Nanobody substitutions against the addiction module toxin RelE

The nanobody covers a mostly helical surface of the addiction module toxin RelE, where aromatic and aliphatic side chains lie among acidic and basic ones. All structures and outcomes here are computed predictions, and no assay decides how a candidate fares.

Target sequence: MKNKIHYSPESRRDLDDIWDYIVLEPQNRSAAERVIDHIMNAVDPLKNFAEMGTPLSSIADVGTGYRFLVSGNYMVFYRVQGCDVYIDRVLYGRSDYMSSLFKDSLREETTE

Starting nanobody: QVQLQESGGGLVQAGGSLRLSCTYSGQISKFDALGWFRQAPGKERETVATISLLDGSTQYADAVKGRFTISRDNAKDTVYLEMNSLKPEDTAVYYCASAFGRVSLEEYDNWGQGTQVTVSS

This is the structural model for those sequences.
């Protein structure tokens, strides 16, 4: 084990939200478990190979320092600093994830 | 971050019983796991029992199976360790700890301050 994985408060809430959305239909609990398991299984290899994810700069016209992984319909956005891997967001891949990913910066900019 | 506070430690005679409590607060998720760990003087910290907050599944160290029970009370944000048939070798500082997600036992990264359990013969 070489790298330490840190799920941000926002990413933990994202996972809760994904769960809550899927189980709006109660019979979907097994599917929700599988979706969450697949996401976490996609993250676990970062313990050994933190740069395996795709740089966000490869699909966006900004230098951000983010990388992403794809798990089914979801994207996991993370940053690497030394031996620490920060999972910042887990977002639906067909959402406006750029807006969600950077909304705190937008809020600070609009707060006088 | 999750804050953890242990209580319930003390001195007890061999064969006796004790219940430890771990109250958690802060940013807790249904995907967290909590566990009890112990460290005797001069020994490595070892796993005692763990519980998943999602489905309540538990795991126990072989040394405590049948004697200790981990449980939770979601209404009180508390995890318990019921310790029965206590032996002098159970003497240790007991720690509550948490981890987010699916974790191996080495990945607990948020720890309480510990509570002393002393079992006299």
């Amino acid at each position: 084990m070489k790298n330490k994985i840190h799920y941000s408060p926002e990413s933990r809430r994202d996972l809760d939200d994904i769960w809550d959305y899927i189980v709006l239909e109660p019979q979907n609990r097994s599917a929700a478990e599988r979706v969450i398991d697949h996401i976490m299984n996609a993250v676990d290899p970062l313990k050994n190979f933190a740069e395996m994810g795709t740089p966000l700069s490869s699909i966006a016209d900004v230098g951000t320092g983010y990388r992403f992984l794809v798990s089914g319909n979801y994207m996991v956005f993370y940053r690497v600093q030394g031996c620490d891997v920060y999972i910042d967001r887990v977002l639906y891949g067909r959402s406006d994830y750029m807006s969600s990913l950077f909304k705190d910066s937008l809020r600070e900019e609009t707060t006088e | 971050q999750v804050q953890l506070q242990e209580s319930g430690g003390g001195l007890v005679q061999a064969g006796g019983s004790l219940r430890l409590s771990c109250t958690y607060s802060g940013q807790i998720s249904k995907f967290d796991a909590l566990g009890w760990f112990r460290q005797a003087p001069g020994k490595e910290r070892e796993t005692v029992a763990t519980i998943s907050l999602l489905d309540g599944s538990t795991q126990y160290a072989d040394a405590v199976k049948g004697r200790f029970t981990i449980s939770r009370d979601n209404a009180k944000d508390t995890v318990y360790l019921e310790m029965n048939s206590l032996k002098p070798e159970d003497t240790a500082v007991y720690y509550c700890a948490s981890a987010f997600g699916r974790v191996s036992l080495e990945e607990y990264d948020n720890w309480g301050q510990g509570t002393q359990v002393t079992v006299s013969s």

Numbering is sequential along each chain and follows no antibody scheme. Each candidate is made from, and compared with, the parent sequence, meaning the best design so far. All substitutions are in the nanobody, whose binding loops are CDR1, CDR2 and CDR3.

1. K30T+F31L+F100D+G101R makes the modelled interface deteriorate sharply. In the parent's CDR1, K30 forms salt bridges with target D16 and D20, and F31 lies against L15, D16, W19, I36 and M40. In CDR3, F100 covers target Y7, R12, L15 and M40, while G101 grazes M40. The candidate cannot be placed reliably. Losing both rings from a largely nonpolar patch is a plausible cause, though no substitution is isolated.

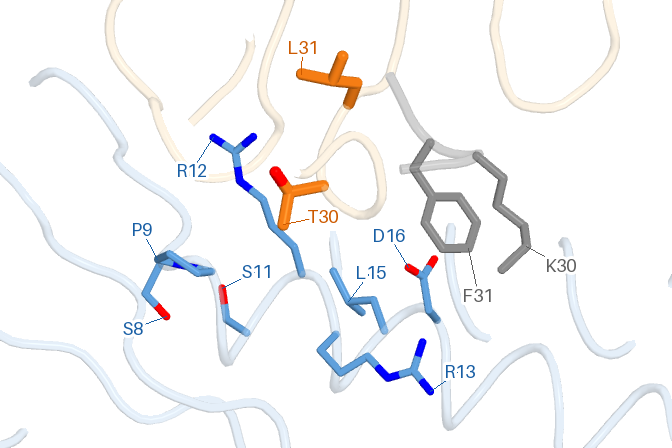
F31L and K30T laid onto the parent's pose near target S8, P9, S11, R12, R13, L15 and D16, with old side chains gray, new ones orange and target residues blue. In every panel, a dashed line is a polar contact in that particular model; some don't hold up in repeat predictions, and the text doesn't count them.

2. F31L+R102K is predicted to impair binding. The parent's R102, in CDR3, makes a salt bridge with target D37 and a hydrogen bond with N41. Lysine keeps that charge and leucine keeps position 31 nonpolar, yet no dependable binding geometry emerges. Side-chain shape may matter at either site.

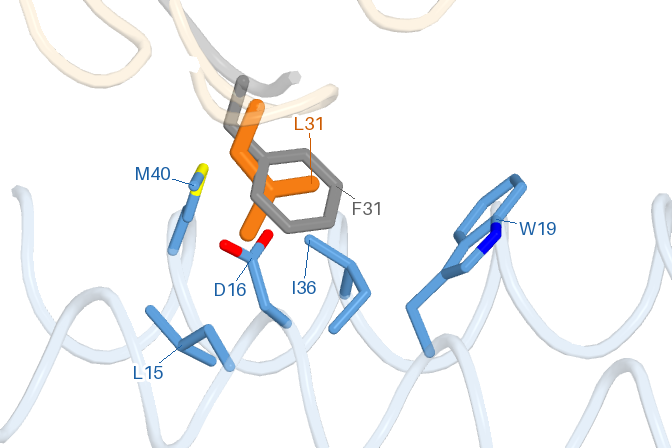
F31L among target L15, D16, W19, I36 and M40.

3. With K30H+R102N, the modelled interface improves, and both substitutions enter the parent sequence. H30 gives up lysine's salt bridges for a backbone hydrogen bond with target D16 and a hydrogen bond to D20, and rests against D16 and W19. A polar ring may suit this mix of acids and an aromatic. N102 holds no lasting contact, and binder F31 loses its contact with target D16. The gain cannot be assigned to one substitution, but the lost salt bridges appear dispensable.

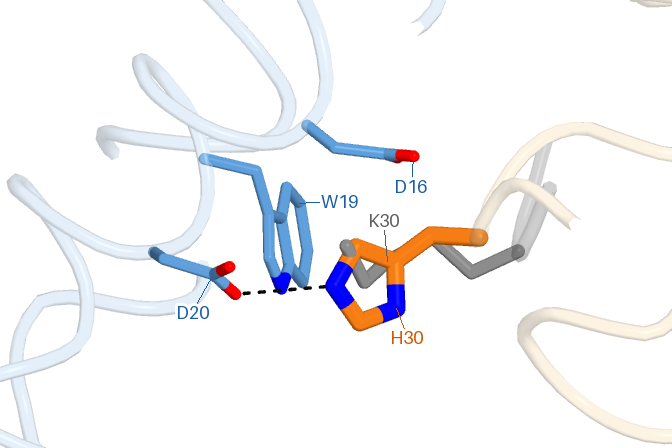
K30H beside target D16, W19 and D20.

4. F31Y+F100A is predicted to impair binding severely. Both parent phenylalanines meet target L15 and M40, whereas the candidate's placement is uncertain. Alanine removes a ring and tyrosine brings a hydroxyl toward nonpolar side chains, so either could be costly.

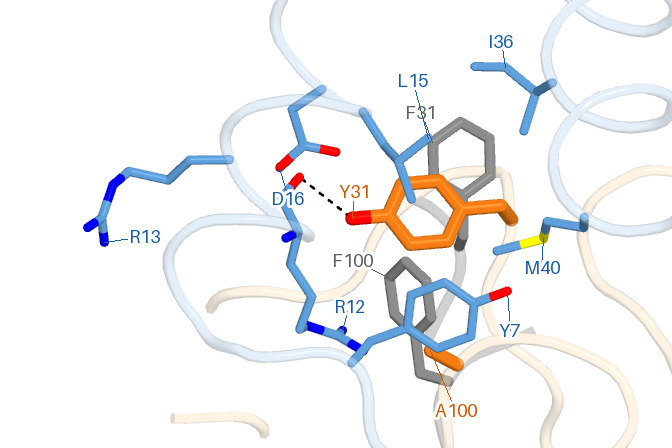
F31Y and F100A with target Y7, R12, R13, L15, D16, I36 and M40.

5. Under I28L+F100L, the modelled interface deteriorates greatly. Binder I28, in CDR1, only brushes target D16, while F100 spans Y7, R12, L15 and M40. No trustworthy arrangement is found for the candidate. Leucine may be a poor substitute for a flat ring here, although a change in CDR1 shape is also possible.

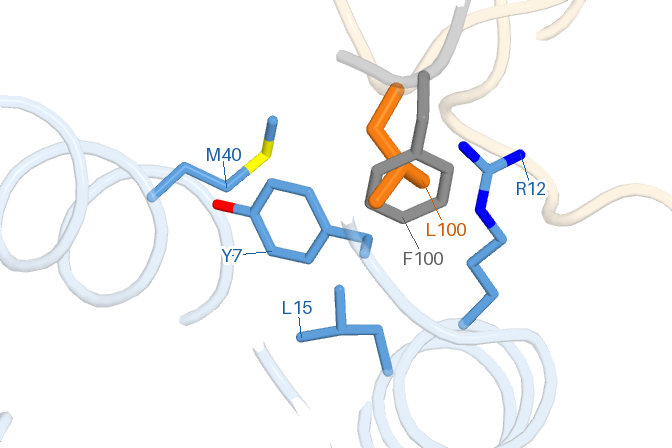
F100L against target Y7, R12, L15 and M40.

6. S29D+D109N brings a large predicted impairment of binding. The parent's S29, in CDR1, hydrogen-bonds to target D16, and D109, in CDR3, has no regular partner on the target. The new contacts cannot be read with confidence. Aspartate at 29 would plausibly repel D16, but an indirect effect of D109N is not excluded.

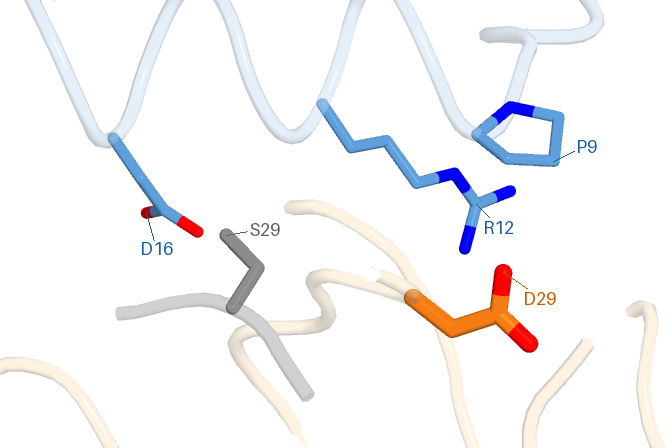
S29D laid onto the parent's pose, near target P9, R12 and D16.

7. S29G alone causes the modelled interface to deteriorate. Serine's hydrogen bond to target D16 gives way to a marginal touch from glycine. In this parent, the hydroxyl seems useful, or else glycine leaves the loop too flexible.

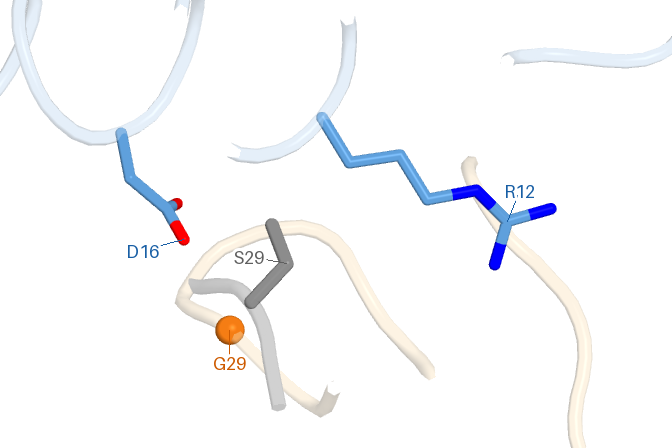
S29G near target R12 and D16.

8. Predicted binding is heavily impaired by Q27L+F100K. Binder Q27, in CDR1, only skims target P9 in the parent, and the candidate settles into no reliable position. Lysine at 100 would put a positive charge near target R12 and the nonpolar L15 and M40, making it the likelier culprit.

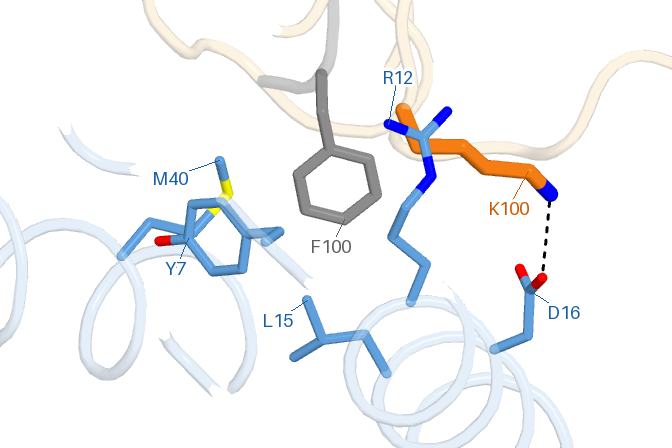
F100K with target Y7, R12, L15, D16 and M40.

9. S29Y+H30M is predicted to impair binding. Y29 spreads over target P9, R12, R13 and D16 but lacks serine's hydrogen bond to D16. M30 keeps the backbone hydrogen bond with target D16 and the packing against D16 and W19, but loses the bond to D20. The broader contact apparently fails to repay the lost polar interactions.

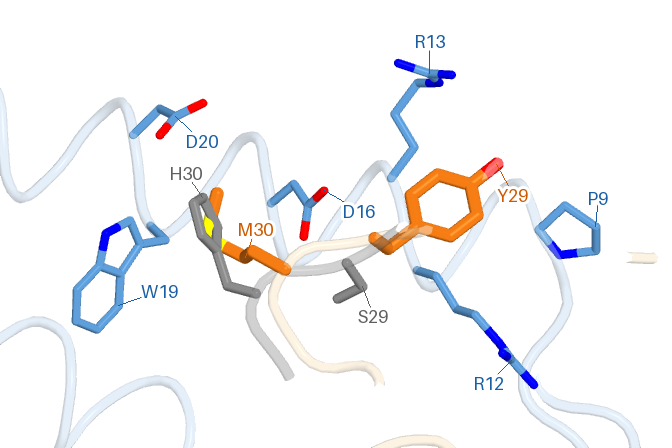
H30M and S29Y along target P9, R12, R13, D16, W19 and D20.

10. With F100I+G101H, the modelled interface deteriorates. The parent's contacts through F100, and the light touch of G101 on target M40, give way to an uncertain placement. Branched isoleucine may cover the patch less well than a ring, or histidine may crowd a spot where glycine fits.

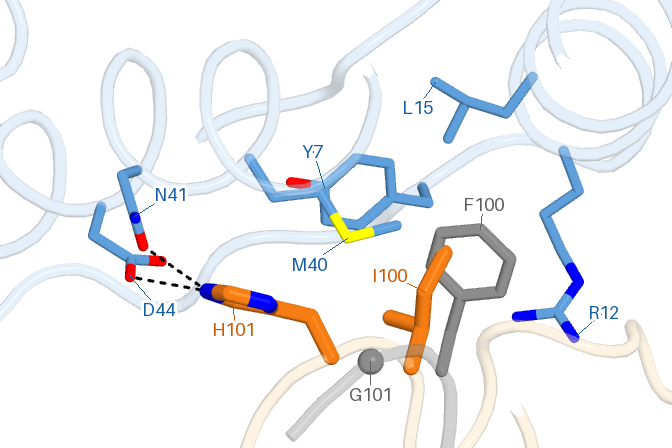
F100I and G101H with target Y7, R12, L15, M40, N41 and D44.

11. I28L+S29R strongly impairs predicted binding. Both parent residues lie by target D16, with S29 supplying a hydrogen bond. Arginine could in principle pair with that acid, but no convincing complex results. Its bulk may be at fault, or I28L, which also appears in candidate 5.

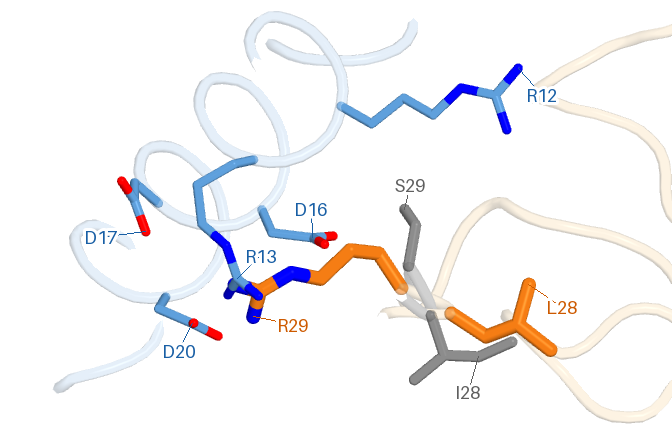
S29R and I28L laid onto the parent's pose, beside target R12, R13, D16, D17 and D20.

12. After V103A, the modelled interface deteriorates. This CDR3 valine has no persistent target contact, and alanine only just reaches target K47. The contacts do not explain the result, though valine may help support the loop.

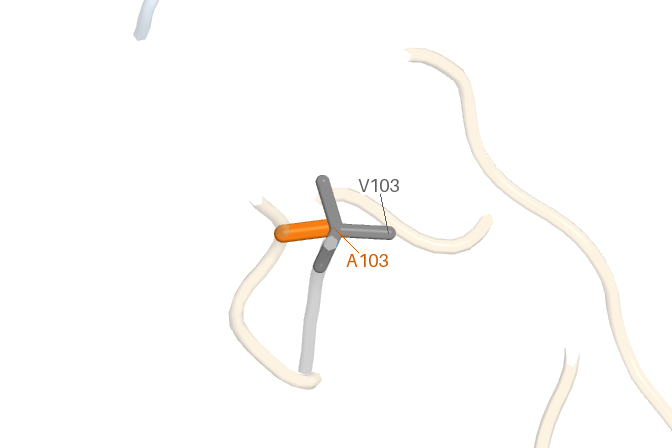
V103A, with no target residue close enough to be drawn.

13. S29G+S57E+F100Y+S104G is predicted to improve binding, and all four are carried forward. Y100 covers the same target residues as phenylalanine: Y7, R12, L15 and M40. G29 again loses the hydrogen bond to target D16, while positions 57 (CDR2) and 104 (CDR3) have no stable contact before or after. Since S29G alone is unfavorable, the other changes presumably offset or alter its effect, but the contacts do not reveal which.

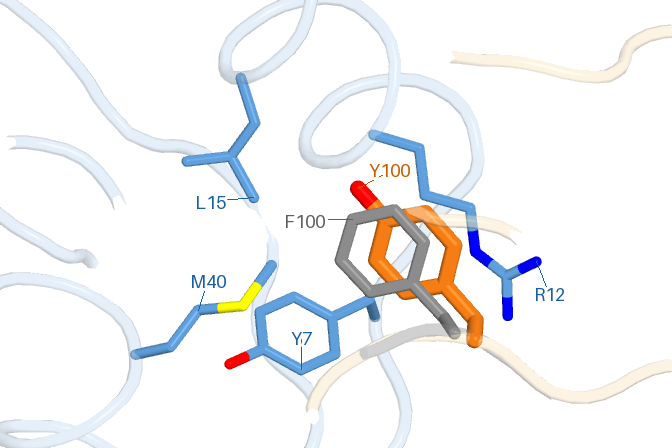
F100Y against target Y7, R12, L15 and M40.

14. With H30K+Y100F+N102R+L105E, the modelled interface deteriorates steeply. Three of these restore starting residues. K30 forms a salt bridge with target D16 and stays against W19, but lacks histidine's hydrogen bonds. R102, where asparagine only grazes target M40 and N41, gains a hydrogen bond to N41 and a salt bridge with D44. F100 keeps tyrosine's partners, binder F31 regains target D16, and position 105 in CDR3 stays unengaged. Added salt bridges evidently do not guarantee a better prediction.

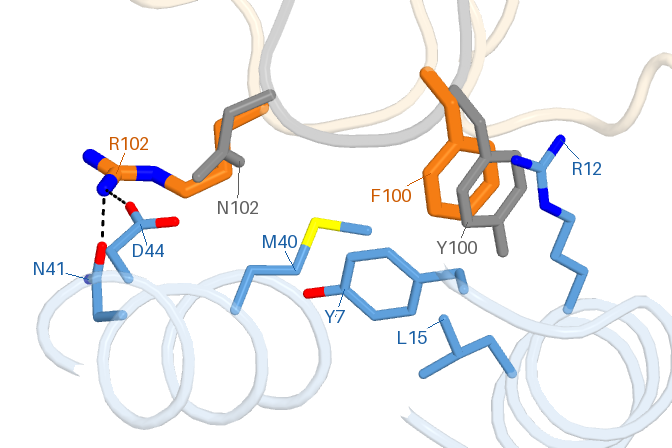
Y100F and N102R with target Y7, R12, L15, M40, N41 and D44.

15. L53T improves the modelled interface and joins the parent sequence. Neither leucine nor threonine at this CDR2 position holds a contact with the target, although the neighboring L54 rests on target W19. Elsewhere, binder Q27 gains packing against target R12. The benefit is probably indirect, perhaps through a shift in how the loops sit.

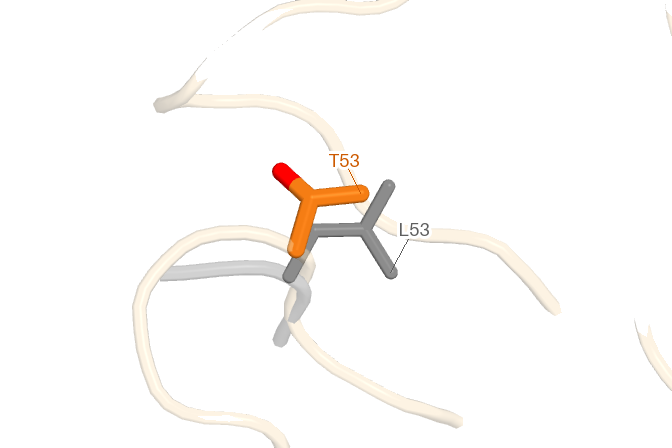
L53T, with no target residue near enough to show.

16. L105E leaves predicted binding essentially unchanged, and the parent sequence is kept. Neither side chain engages the target steadily. This suggests that the loss in candidate 14 comes from one or more of its three reversions.

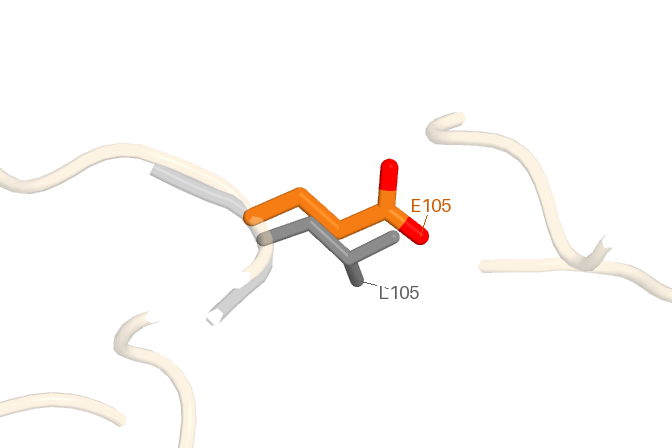
L105E, with no target residue within drawing range.

The best design is candidate 15, which carries S29G+K30H+L53T+S57E+F100Y+R102N+S104G. Its modelled interface is much improved over the start and is predicted with moderate confidence.

Final sequence: QVQLQESGGGLVQAGGSLRLSCTYSGQIGHFDALGWFRQAPGKERETVATISTLDGETQYADAVKGRFTISRDNAKDTVYLEMNSLKPEDTAVYYCASAYGNVGLEEYDNWGQGTQVTVSS

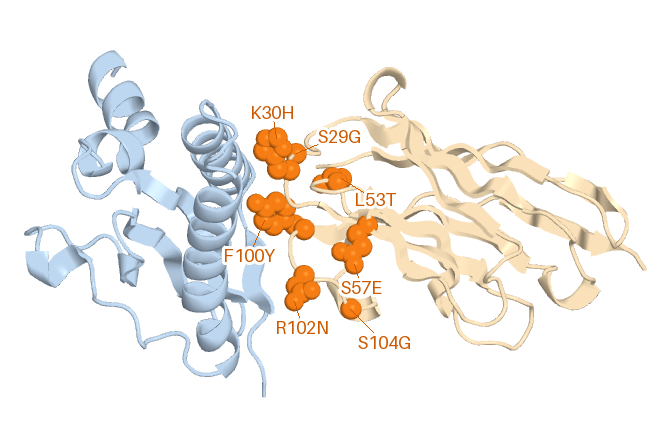
The whole final complex, with the target pale blue, the nanobody pale orange and side chains that differ from the start as orange spheres.

The predictions favor two aromatic side chains around target L15 and M40: phenylalanine at binder position 31, which also reaches W19 and I36, and tyrosine or phenylalanine at 100, which also reaches Y7 and R12. At binder position 30 they favor histidine, which combines packing on target W19 with hydrogen bonds to D16 and D20, although its benefit is seen only together with asparagine at 102. Binder Q27, which meets target P9 and R12 and hydrogen-bonds to the P9 backbone, completes the interface along with binder L54 on target W19. Away from direct contact, threonine is preferred to leucine at 53, and valine to alanine at 103.

The predictions argue against nonaromatic residues at 100, replacement of F31, leucine at 28, and charged or bulky residues at 29, though all of that evidence comes from combined substitutions. Glycine at 29 is unfavorable alone and accepted only in combination. Overall, the favored designs rely on aromatic packing and hydrogen bonds more than on salt bridges.